Student: The target is a DUF3135 domain-containing protein from Salinivibrio: MSSKDAIYPLLKSNYDSLDRFLSQTLIGPQLEPLQQKREQLGEKLYAYHTSLIAKHSDQLEQDAYAMEHLFLYARQAQKVIDEAEETIEHAAKVGDAIDKVLTQLAKVI

The starting antibody Fv, numbered sequentially along each chain, is: VH: QVELVQSGAEVKKPGESLKISCKGSGYTFTDYYIGWVRQAPGKGLEWMGEIDPDFGGTEYSPSFQGQVTISADKSISTAYLQWSSLKASDTAMYYCAREEDFSVYLDYWGQGTLVTVSS VL: DIALTQPASVSGSPGQSITISCTGTSSDVVVFATVSWYQQHPGKAPKLMIYEVSKRASGVSNRFSGSKSGNTASLTISGLQAEDEADYYCSSVILIIQTLVFGGGTKLTVL

The predicted pose of the binder on its target:
Amino acid sequence: MSSKDAIYPLLKSNYDSLDRFLSQTLIGPQLEPLQQKREQLGEKLYAYHTSLIAKHSDQLEQDAYAMEHLFLYARQAQKVIDEAEETIEHAAKVGDAIDKVLTQLAKVI
Amino acid sequence: QVELVQSGAEVKKPGESLKISCKGSGYTFTDYYIGWVRQAPGKGLEWMGEIDPDFGGTEYSPSFQGQVTISADKSISTAYLQWSSLKASDTAMYYCAREEDFSVYLDYWGQGTLVTVSS
Amino acid sequence: DIALTQPASVSGSPGQSITISCTGTSSDVVVFATVSWYQQHPGKAPKLMIYEVSKRASGVSNRFSGSKSGNTASLTISGLQAEDEADYYCSSVILIIQTLVFGGGTKLTVL
């Protein structure tokens, strides 16, 4: 199993959990920046998943450092999203965590 | 100056419940996770799980999922490890440690709590 | 199953250098950015020595160094001293289970 294969479920979970958080919150326009981050994450996740469908064996020796850091940021984001309450402060914390995932994900697509 | 102080040694019988504690001082308690590590007599270290004391989120090693409960009370800077029904195989030293959550390392450790469960 | 494999014991003479290995299996993708090393003397709590592969914890002698190559992390202790005699554990996150795991431990004897 390549690192790319192993990380995909976590990235998918980031997206699904972020989507659920946004659908449950009553904080209207203040969440527009976070909604935009969900859209960006969805676009990058699609690109990432498409590369897996092609062939994952050719990814075995990709930049291991970049993949390890993507995993660490995605793991941290999952914890932040799962623990977040429906407040502007927690939504900002979720947004910051997702920003780190987006930045790192761009380096490995 | 960072210090983690654990509750005292326990001698219990199988089937009894137990809750041991870990009190942090010298730092902002809610800024770090608390991890729990088991060491059976003469054996190695086993990571059991962790808690984010700010929000209460927990994560468990697959080996310990459903076997123990990790909790925290941030108002008194204290984390807990709890069994509902002890087994003889729970006899071990239990450490708490402050955990850096991004890179996942344990920088300060409590003195340990020896739990003895007589069969 | 598998976590991190360490030799059960290593030994060296005072003044020598020794290396302790920590190897993940091919089925367990080790997150090497998270490798840390702990020293434990008998009857004492473990002490963090190295974190993030190669960074020394505060107050740790520069005789201790960490590195990685392939699927193996290494702790090197130069200028061995009697007080280095202890158990040493590596730890890291295993990608597939997404949690921290300790290696089995290595007993260092200074002869």

Tutor: All structures and outcomes here are computed rather than measured, so real binding may differ.

Student: The first round changes light-chain phenylalanine 32 to arginine in CDR-L1, where the backbone hydrogen-bonds to target Glu68. Is this variant predicted to be a poorer binder than the start?

Tutor: Yes, a poorer binder. It cannot be placed reliably on the target. The ring may help shape the loop for that bond.

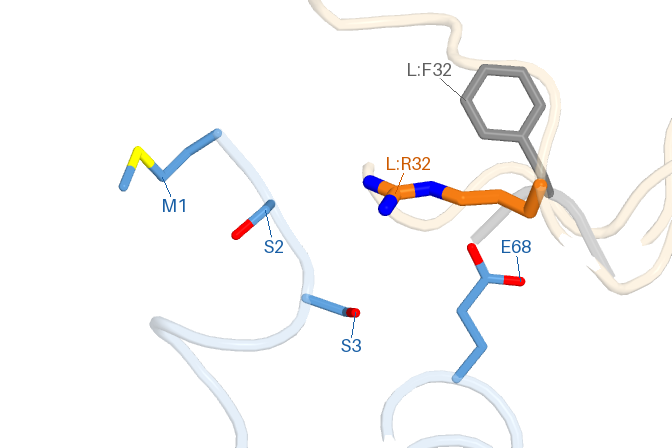
Light-chain phenylalanine 32 (gray) to arginine (orange), with target Met1, Ser2, Ser3 and Glu68 in blue. Throughout, dashed lines are the polar contacts of just the one model drawn; only those that persist from model to model count as bonds in the text.

Student: In CDR-L3, light-chain Val93 only grazes target Phe71. Describe the change in predicted affinity from valine 93 to alanine.

Tutor: It falls sharply, and no convincing binding mode emerges. So slight a contact hardly explains that; perhaps valine supports the loop itself.

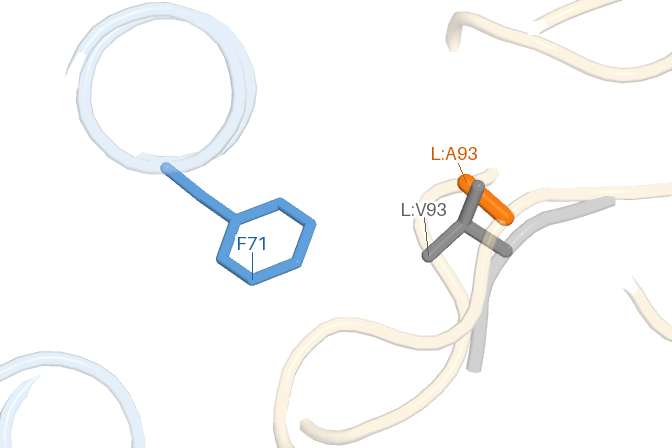
Light-chain valine 93 to alanine, overlaid on the earlier pose beside target Phe71.

Student: In CDR-H2, heavy-chain Phe55 rests against target Glu83, His90 and Lys93. True or false: with phenylalanine 55 to leucine, predicted binding weakens.

Tutor: False; it is predicted to bind better, and becomes the current lead. Leucine keeps those contacts and adds target Val80, so a smaller, branched hydrophobe probably fits this patch better.

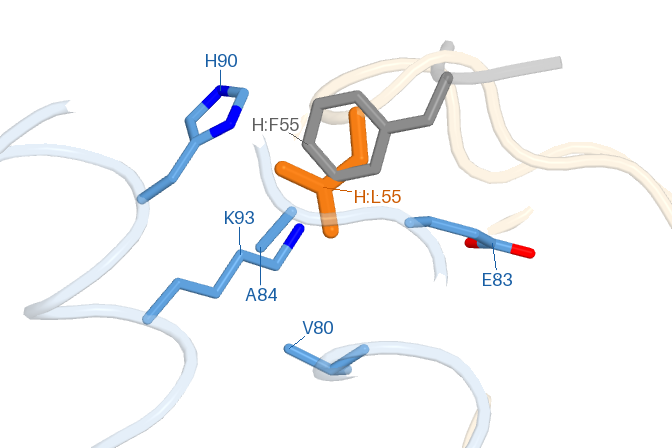
Heavy-chain phenylalanine 55 to leucine, with target Val80, Glu83, His90 and Lys93.

Student: Nearby, heavy-chain Gly57 brushes target Glu83. Does glycine 57 to asparagine give a poorer predicted binder than the current lead?

Tutor: Yes, far poorer. Asparagine hydrogen-bonds to Glu83, but heavy-chain Tyr33 and Asp101 lose their contacts with target Gln76. Glycine may permit a loop shape worth more than the added bond.

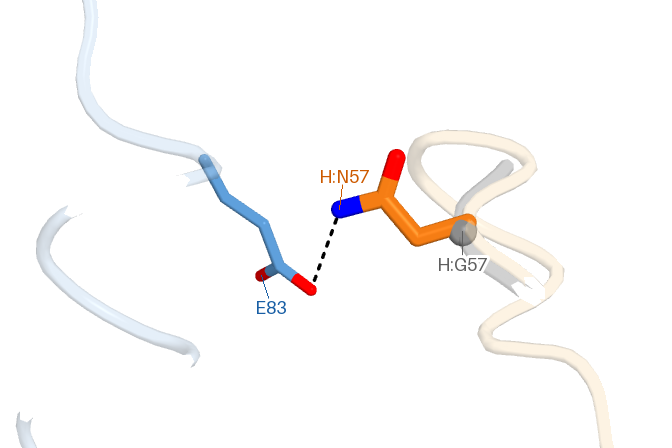
Heavy-chain glycine 57 to asparagine beside target Glu83, with the old binder overlaid on the new pose.

Student: In CDR-H1, heavy-chain Tyr33 hydrogen-bonds to target Gln76. How does predicted affinity respond to tyrosine 33 to serine?

Tutor: It rises, making this the current lead. Serine has no lasting target contact, but heavy-chain Phe102 gains target Ala97, and light-chain Ala33 settles against target Glu68. Removing the bulky ring may let other loops seat better.

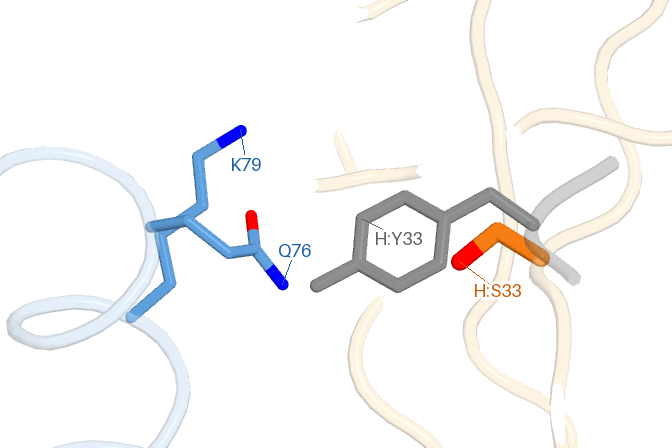
Heavy-chain tyrosine 33 to serine, with target Gln76 and Lys79.

Student: This round combines heavy-chain glutamate 59 to leucine in CDR-H2, heavy-chain aspartate 101 to lysine in CDR-H3, and light-chain leucine 95 to isoleucine in CDR-L3. Glu59 forms a salt bridge with target Lys79, Asp101 touches target Gln76, and Leu95 meets target Ser2, Ser3 and Phe71. True or false: predicted binding weakens.

Tutor: False; the prediction improves, and all three enter the current lead. Leu59 lies against target Arg75 and Lys79, Lys101 keeps Gln76, and Ile95 keeps only Phe71. Heavy-chain Glu50 gains a salt bridge to Arg75, and heavy-chain Asp52 a hydrogen bond to Gln76. Leucine may suit the long carbon stems of those basic residues, but no mutation can take sole credit.

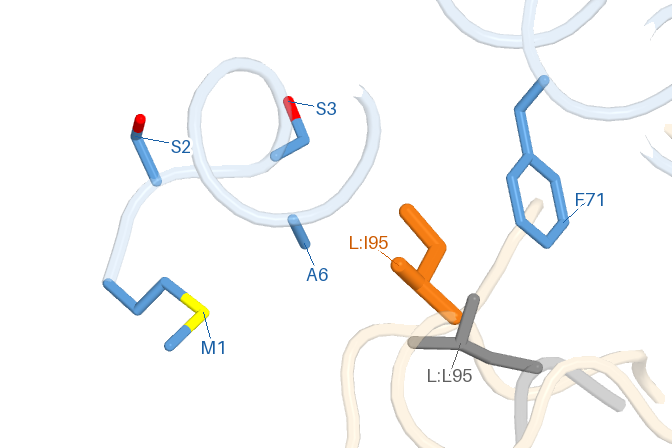
Light-chain leucine 95 to isoleucine, with target Ser2, Ser3, Ala6 and Phe71.

Student: Next come heavy-chain glutamate 50 to arginine, aspartate 54 to threonine and leucine 59 to tyrosine, all in CDR-H2. Glu50 forms salt bridges with target Arg75 and Lys79, Leu59 touches both, and Asp54 pairs with target Lys93. Is this a poorer predicted binder?

Tutor: Yes, much poorer, with no dependable placement. Removing two acids and facing basic residues with arginine probably spoils the charge match, though the individual effects cannot be separated.

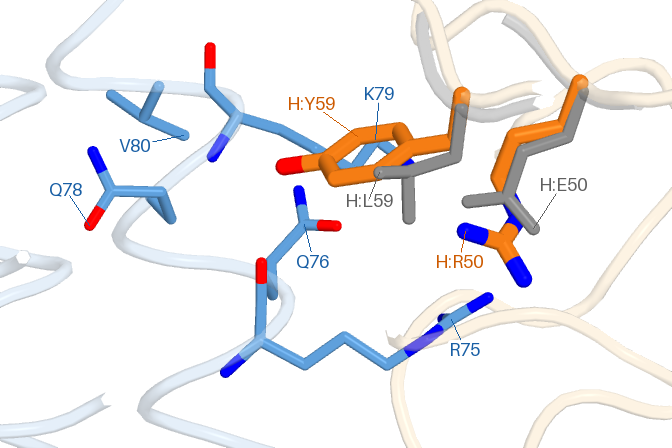
Heavy-chain leucine 59 to tyrosine and glutamate 50 to arginine, overlaid on the earlier pose near target Arg75, Gln76 and Lys79.

Student: Light-chain Phe32 still bonds to target Glu68 through its backbone. Describe the predicted effect of phenylalanine 32 to methionine.

Tutor: Predicted affinity falls. The binder shifts, methionine only skims Glu68, and light-chain Val31 loses target Phe71 and Leu72. Like arginine, flexible methionine may brace the loop less well than a ring.

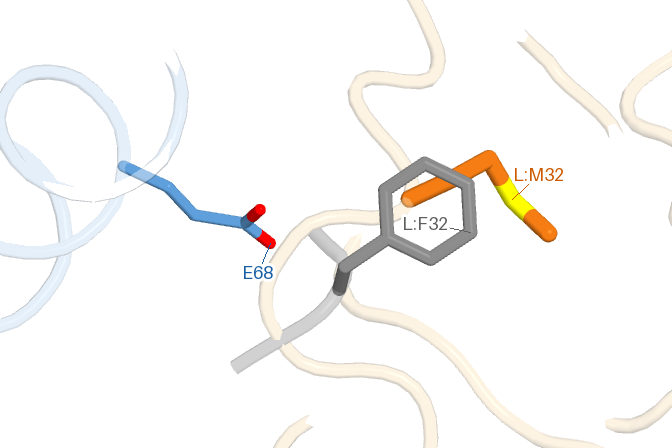
Light-chain phenylalanine 32 to methionine, with target Glu68.

Student: In CDR-H3, heavy-chain Phe102 contacts target Tyr73, Gln76 and Lys100. True or false: with phenylalanine 102 to histidine, predicted binding weakens.

Tutor: False; it is expected to bind about as well, and the current lead stays. Histidine keeps Tyr73 and Gln76, suggesting that the Lys100 contact is dispensable.

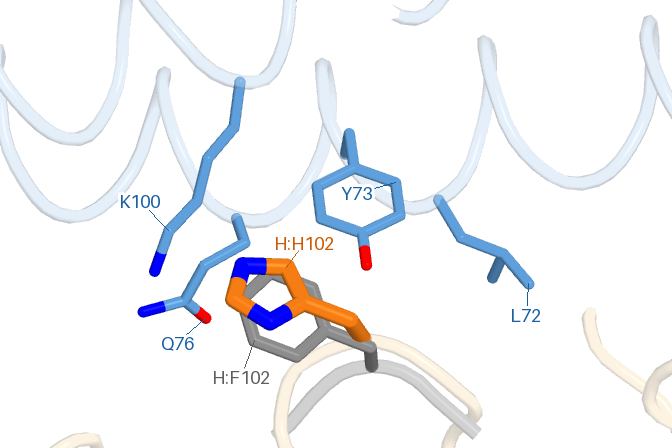
Heavy-chain phenylalanine 102 to histidine, with target Leu72, Tyr73, Gln76 and Lys100.

Student: Now take heavy-chain aspartate 54 to serine and glycine 57 to asparagine, with light-chain alanine 33 to proline in CDR-L1. Asp54 pairs with target Lys93, Gly57 grazes target Lys79 and Glu83, and Ala33's backbone bonds to target Glu68. Is this a poorer predicted binder?

Tutor: Yes, by a wide margin. Serine loses the salt bridge, and asparagine touches Glu83. Proline meets target Glu68 and Leu72 but, lacking an amide hydrogen, loses the backbone bond. The asparagine was very damaging alone, so the cost of the others is uncertain.

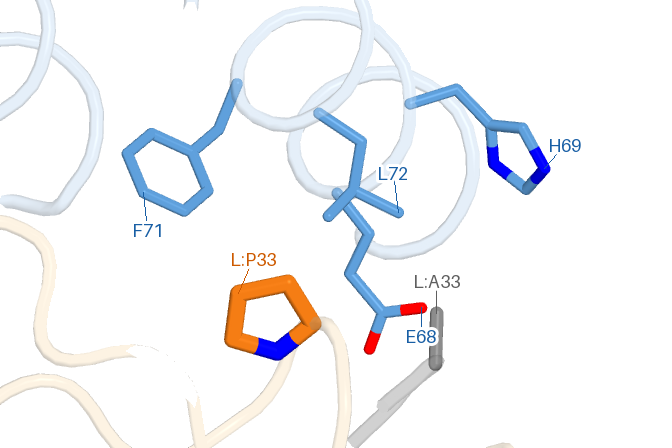
Light-chain alanine 33 to proline, with target Glu68, His69, Phe71 and Leu72.

Student: In CDR-L3, light-chain Gln98 touches target Leu10 and Phe71 and makes a backbone hydrogen bond with target Arg75. What does glutamine 98 to aspartate do to predicted affinity?

Tutor: It falls. Aspartate keeps the bond and adds a salt bridge to Arg75, but gives up Leu10 and Phe71. Heavy-chain Glu50 and Leu59 both lose Arg75, so the new acid may compete for a residue that already has partners.

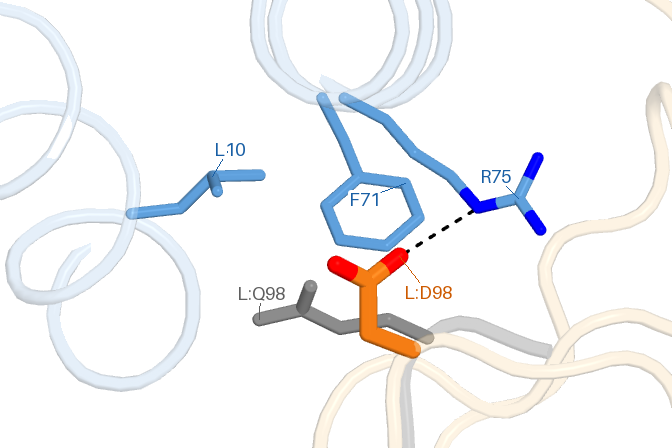
Light-chain glutamine 98 to aspartate, with target Leu10, Phe71 and Arg75.

Student: This round joins light-chain glutamine 98 to aspartate with heavy-chain leucine 59 to glutamate and serine 103 to proline. Gln98 starts with the same contacts, Leu59 touches target Arg75 and Lys79, and Ser103 in CDR-H3 has no consistent partner. True or false: predicted binding weakens.

Tutor: True; it is predicted to bind far less well. Asp98 forms salt bridges with Arg75 and Lys79, Glu59 pairs with Lys79, and Pro103 meets target Tyr73. The binder shifts, and heavy-chain Glu50 loses both its bridges. Competing acids could be responsible, though proline may contribute.

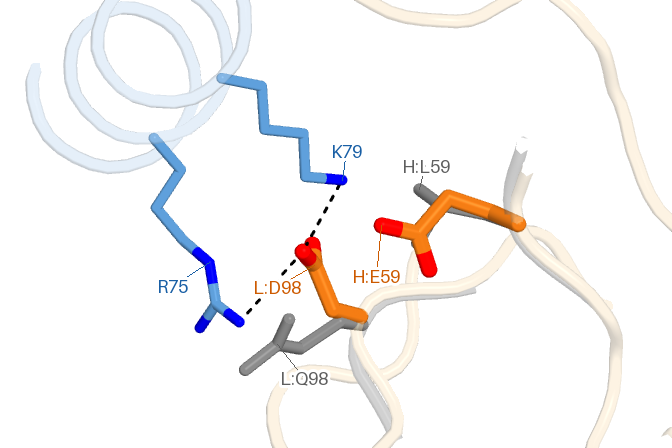
Light-chain glutamine 98 to aspartate and heavy-chain leucine 59 to glutamate near target Arg75 and Lys79, with the old binder overlaid on the new pose.

Student: Return to heavy-chain Phe102, against target Tyr73, Gln76 and Lys100. Does phenylalanine 102 to tyrosine give a poorer predicted binder?

Tutor: No, a roughly equivalent one, so the current lead stands. Like histidine, tyrosine keeps Tyr73 and Gln76, suggesting that various flat rings serve here.

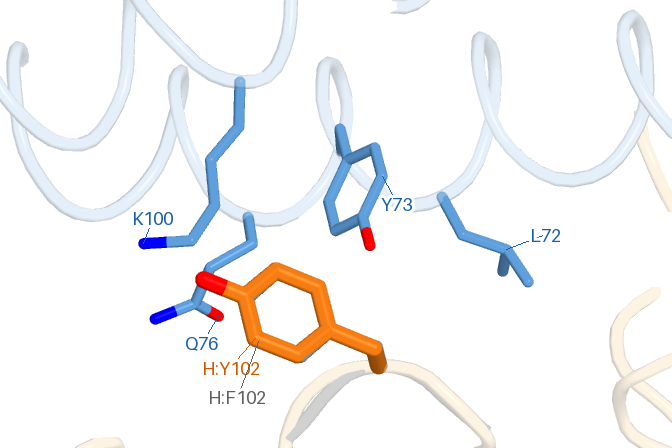
Heavy-chain phenylalanine 102 to tyrosine, with target Leu72, Tyr73, Gln76 and Lys100.

Student: Heavy-chain Ser33 scarcely reaches target Lys79. Describe the predicted effect of serine 33 to tyrosine.

Tutor: Predicted affinity falls. The restored ring leans on Lys79, but heavy-chain Asp52 loses its bond to target Gln76, and heavy-chain Leu55 loses target Ala84. Bulk here seems to unsettle CDR-H2.

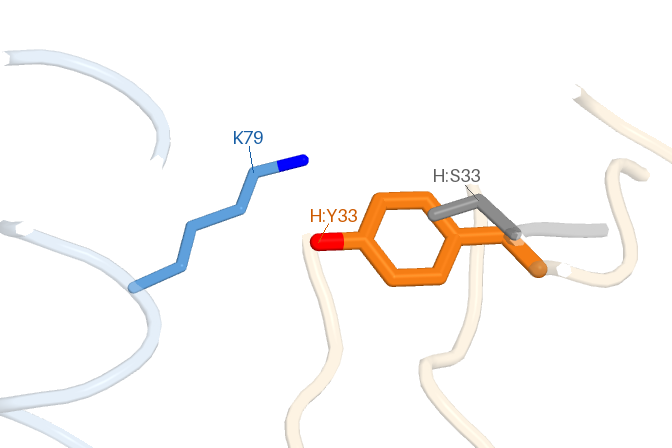
Heavy-chain serine 33 to tyrosine, with target Lys79.

Student: Heavy-chain Leu55 sits against target Ala84, His90 and Lys93. True or false: with leucine 55 to tyrosine, predicted binding weakens.

Tutor: True; it is expected to bind less well. Tyrosine keeps Lys93 and reaches target Val80, but loses Ala84 and His90. As with phenylalanine, the ring may be too large.

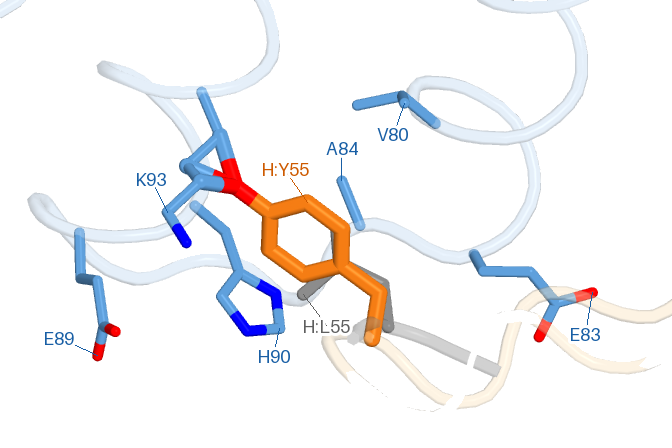
Heavy-chain leucine 55 to tyrosine, with target Val80, Ala84, His90 and Lys93.

Student: Which design ranks best overall?

Tutor: The lead from round six, with heavy-chain Ser33, Leu55, Leu59 and Lys101 and light-chain Ile95. Its interface is confidently modelled, and it is predicted to bind far better than the start.

Its sequence is: VH: QVELVQSGAEVKKPGESLKISCKGSGYTFTDYSIGWVRQAPGKGLEWMGEIDPDLGGTLYSPSFQGQVTISADKSISTAYLQWSSLKASDTAMYYCAREEKFSVYLDYWGQGTLVTVSS VL: DIALTQPASVSGSPGQSITISCTGTSSDVVVFATVSWYQQHPGKAPKLMIYEVSKRASGVSNRFSGSKSGNTASLTISGLQAEDEADYYCSSVIIIIQTLVFGGGTKLTVL

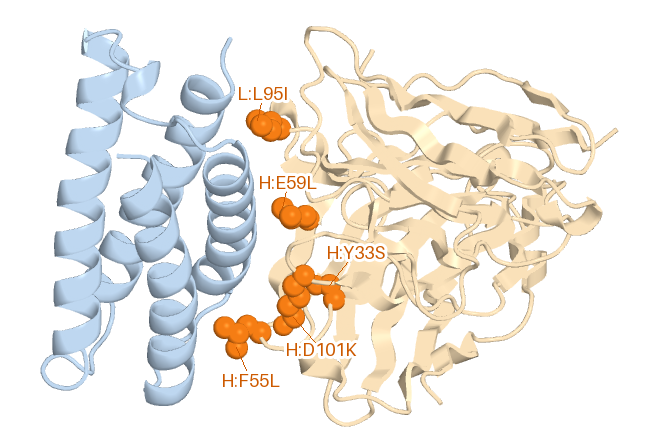
The whole final complex, with the target pale blue, the binder pale orange and side chains that differ from the start as orange spheres.

Student: What does this target want from a binder?

Tutor: On the heavy chain, the predictions favor acids at 50 and 54 facing target Arg75, Lys79 and Lys93, with leucine at 59, although those positions change only in combinations. They also favor small serine at 33, leucine at 55, glycine at 57, and a ring at 102 against target Tyr73 and Gln76.

On the light chain, they favor Phe32 and Ala33 offering backbone bonds to target Glu68, with Val31, Val93, Ile95 and Gln98 gathered around target Phe71.

They argue against aromatics at heavy-chain 33 and 55, replacing light-chain Phe32 with a flexible side chain, trimming light-chain Val93, and crowding more acids around target Arg75 and Lys79. A new hydrogen bond or salt bridge can be a poor trade when existing contacts are lost with it.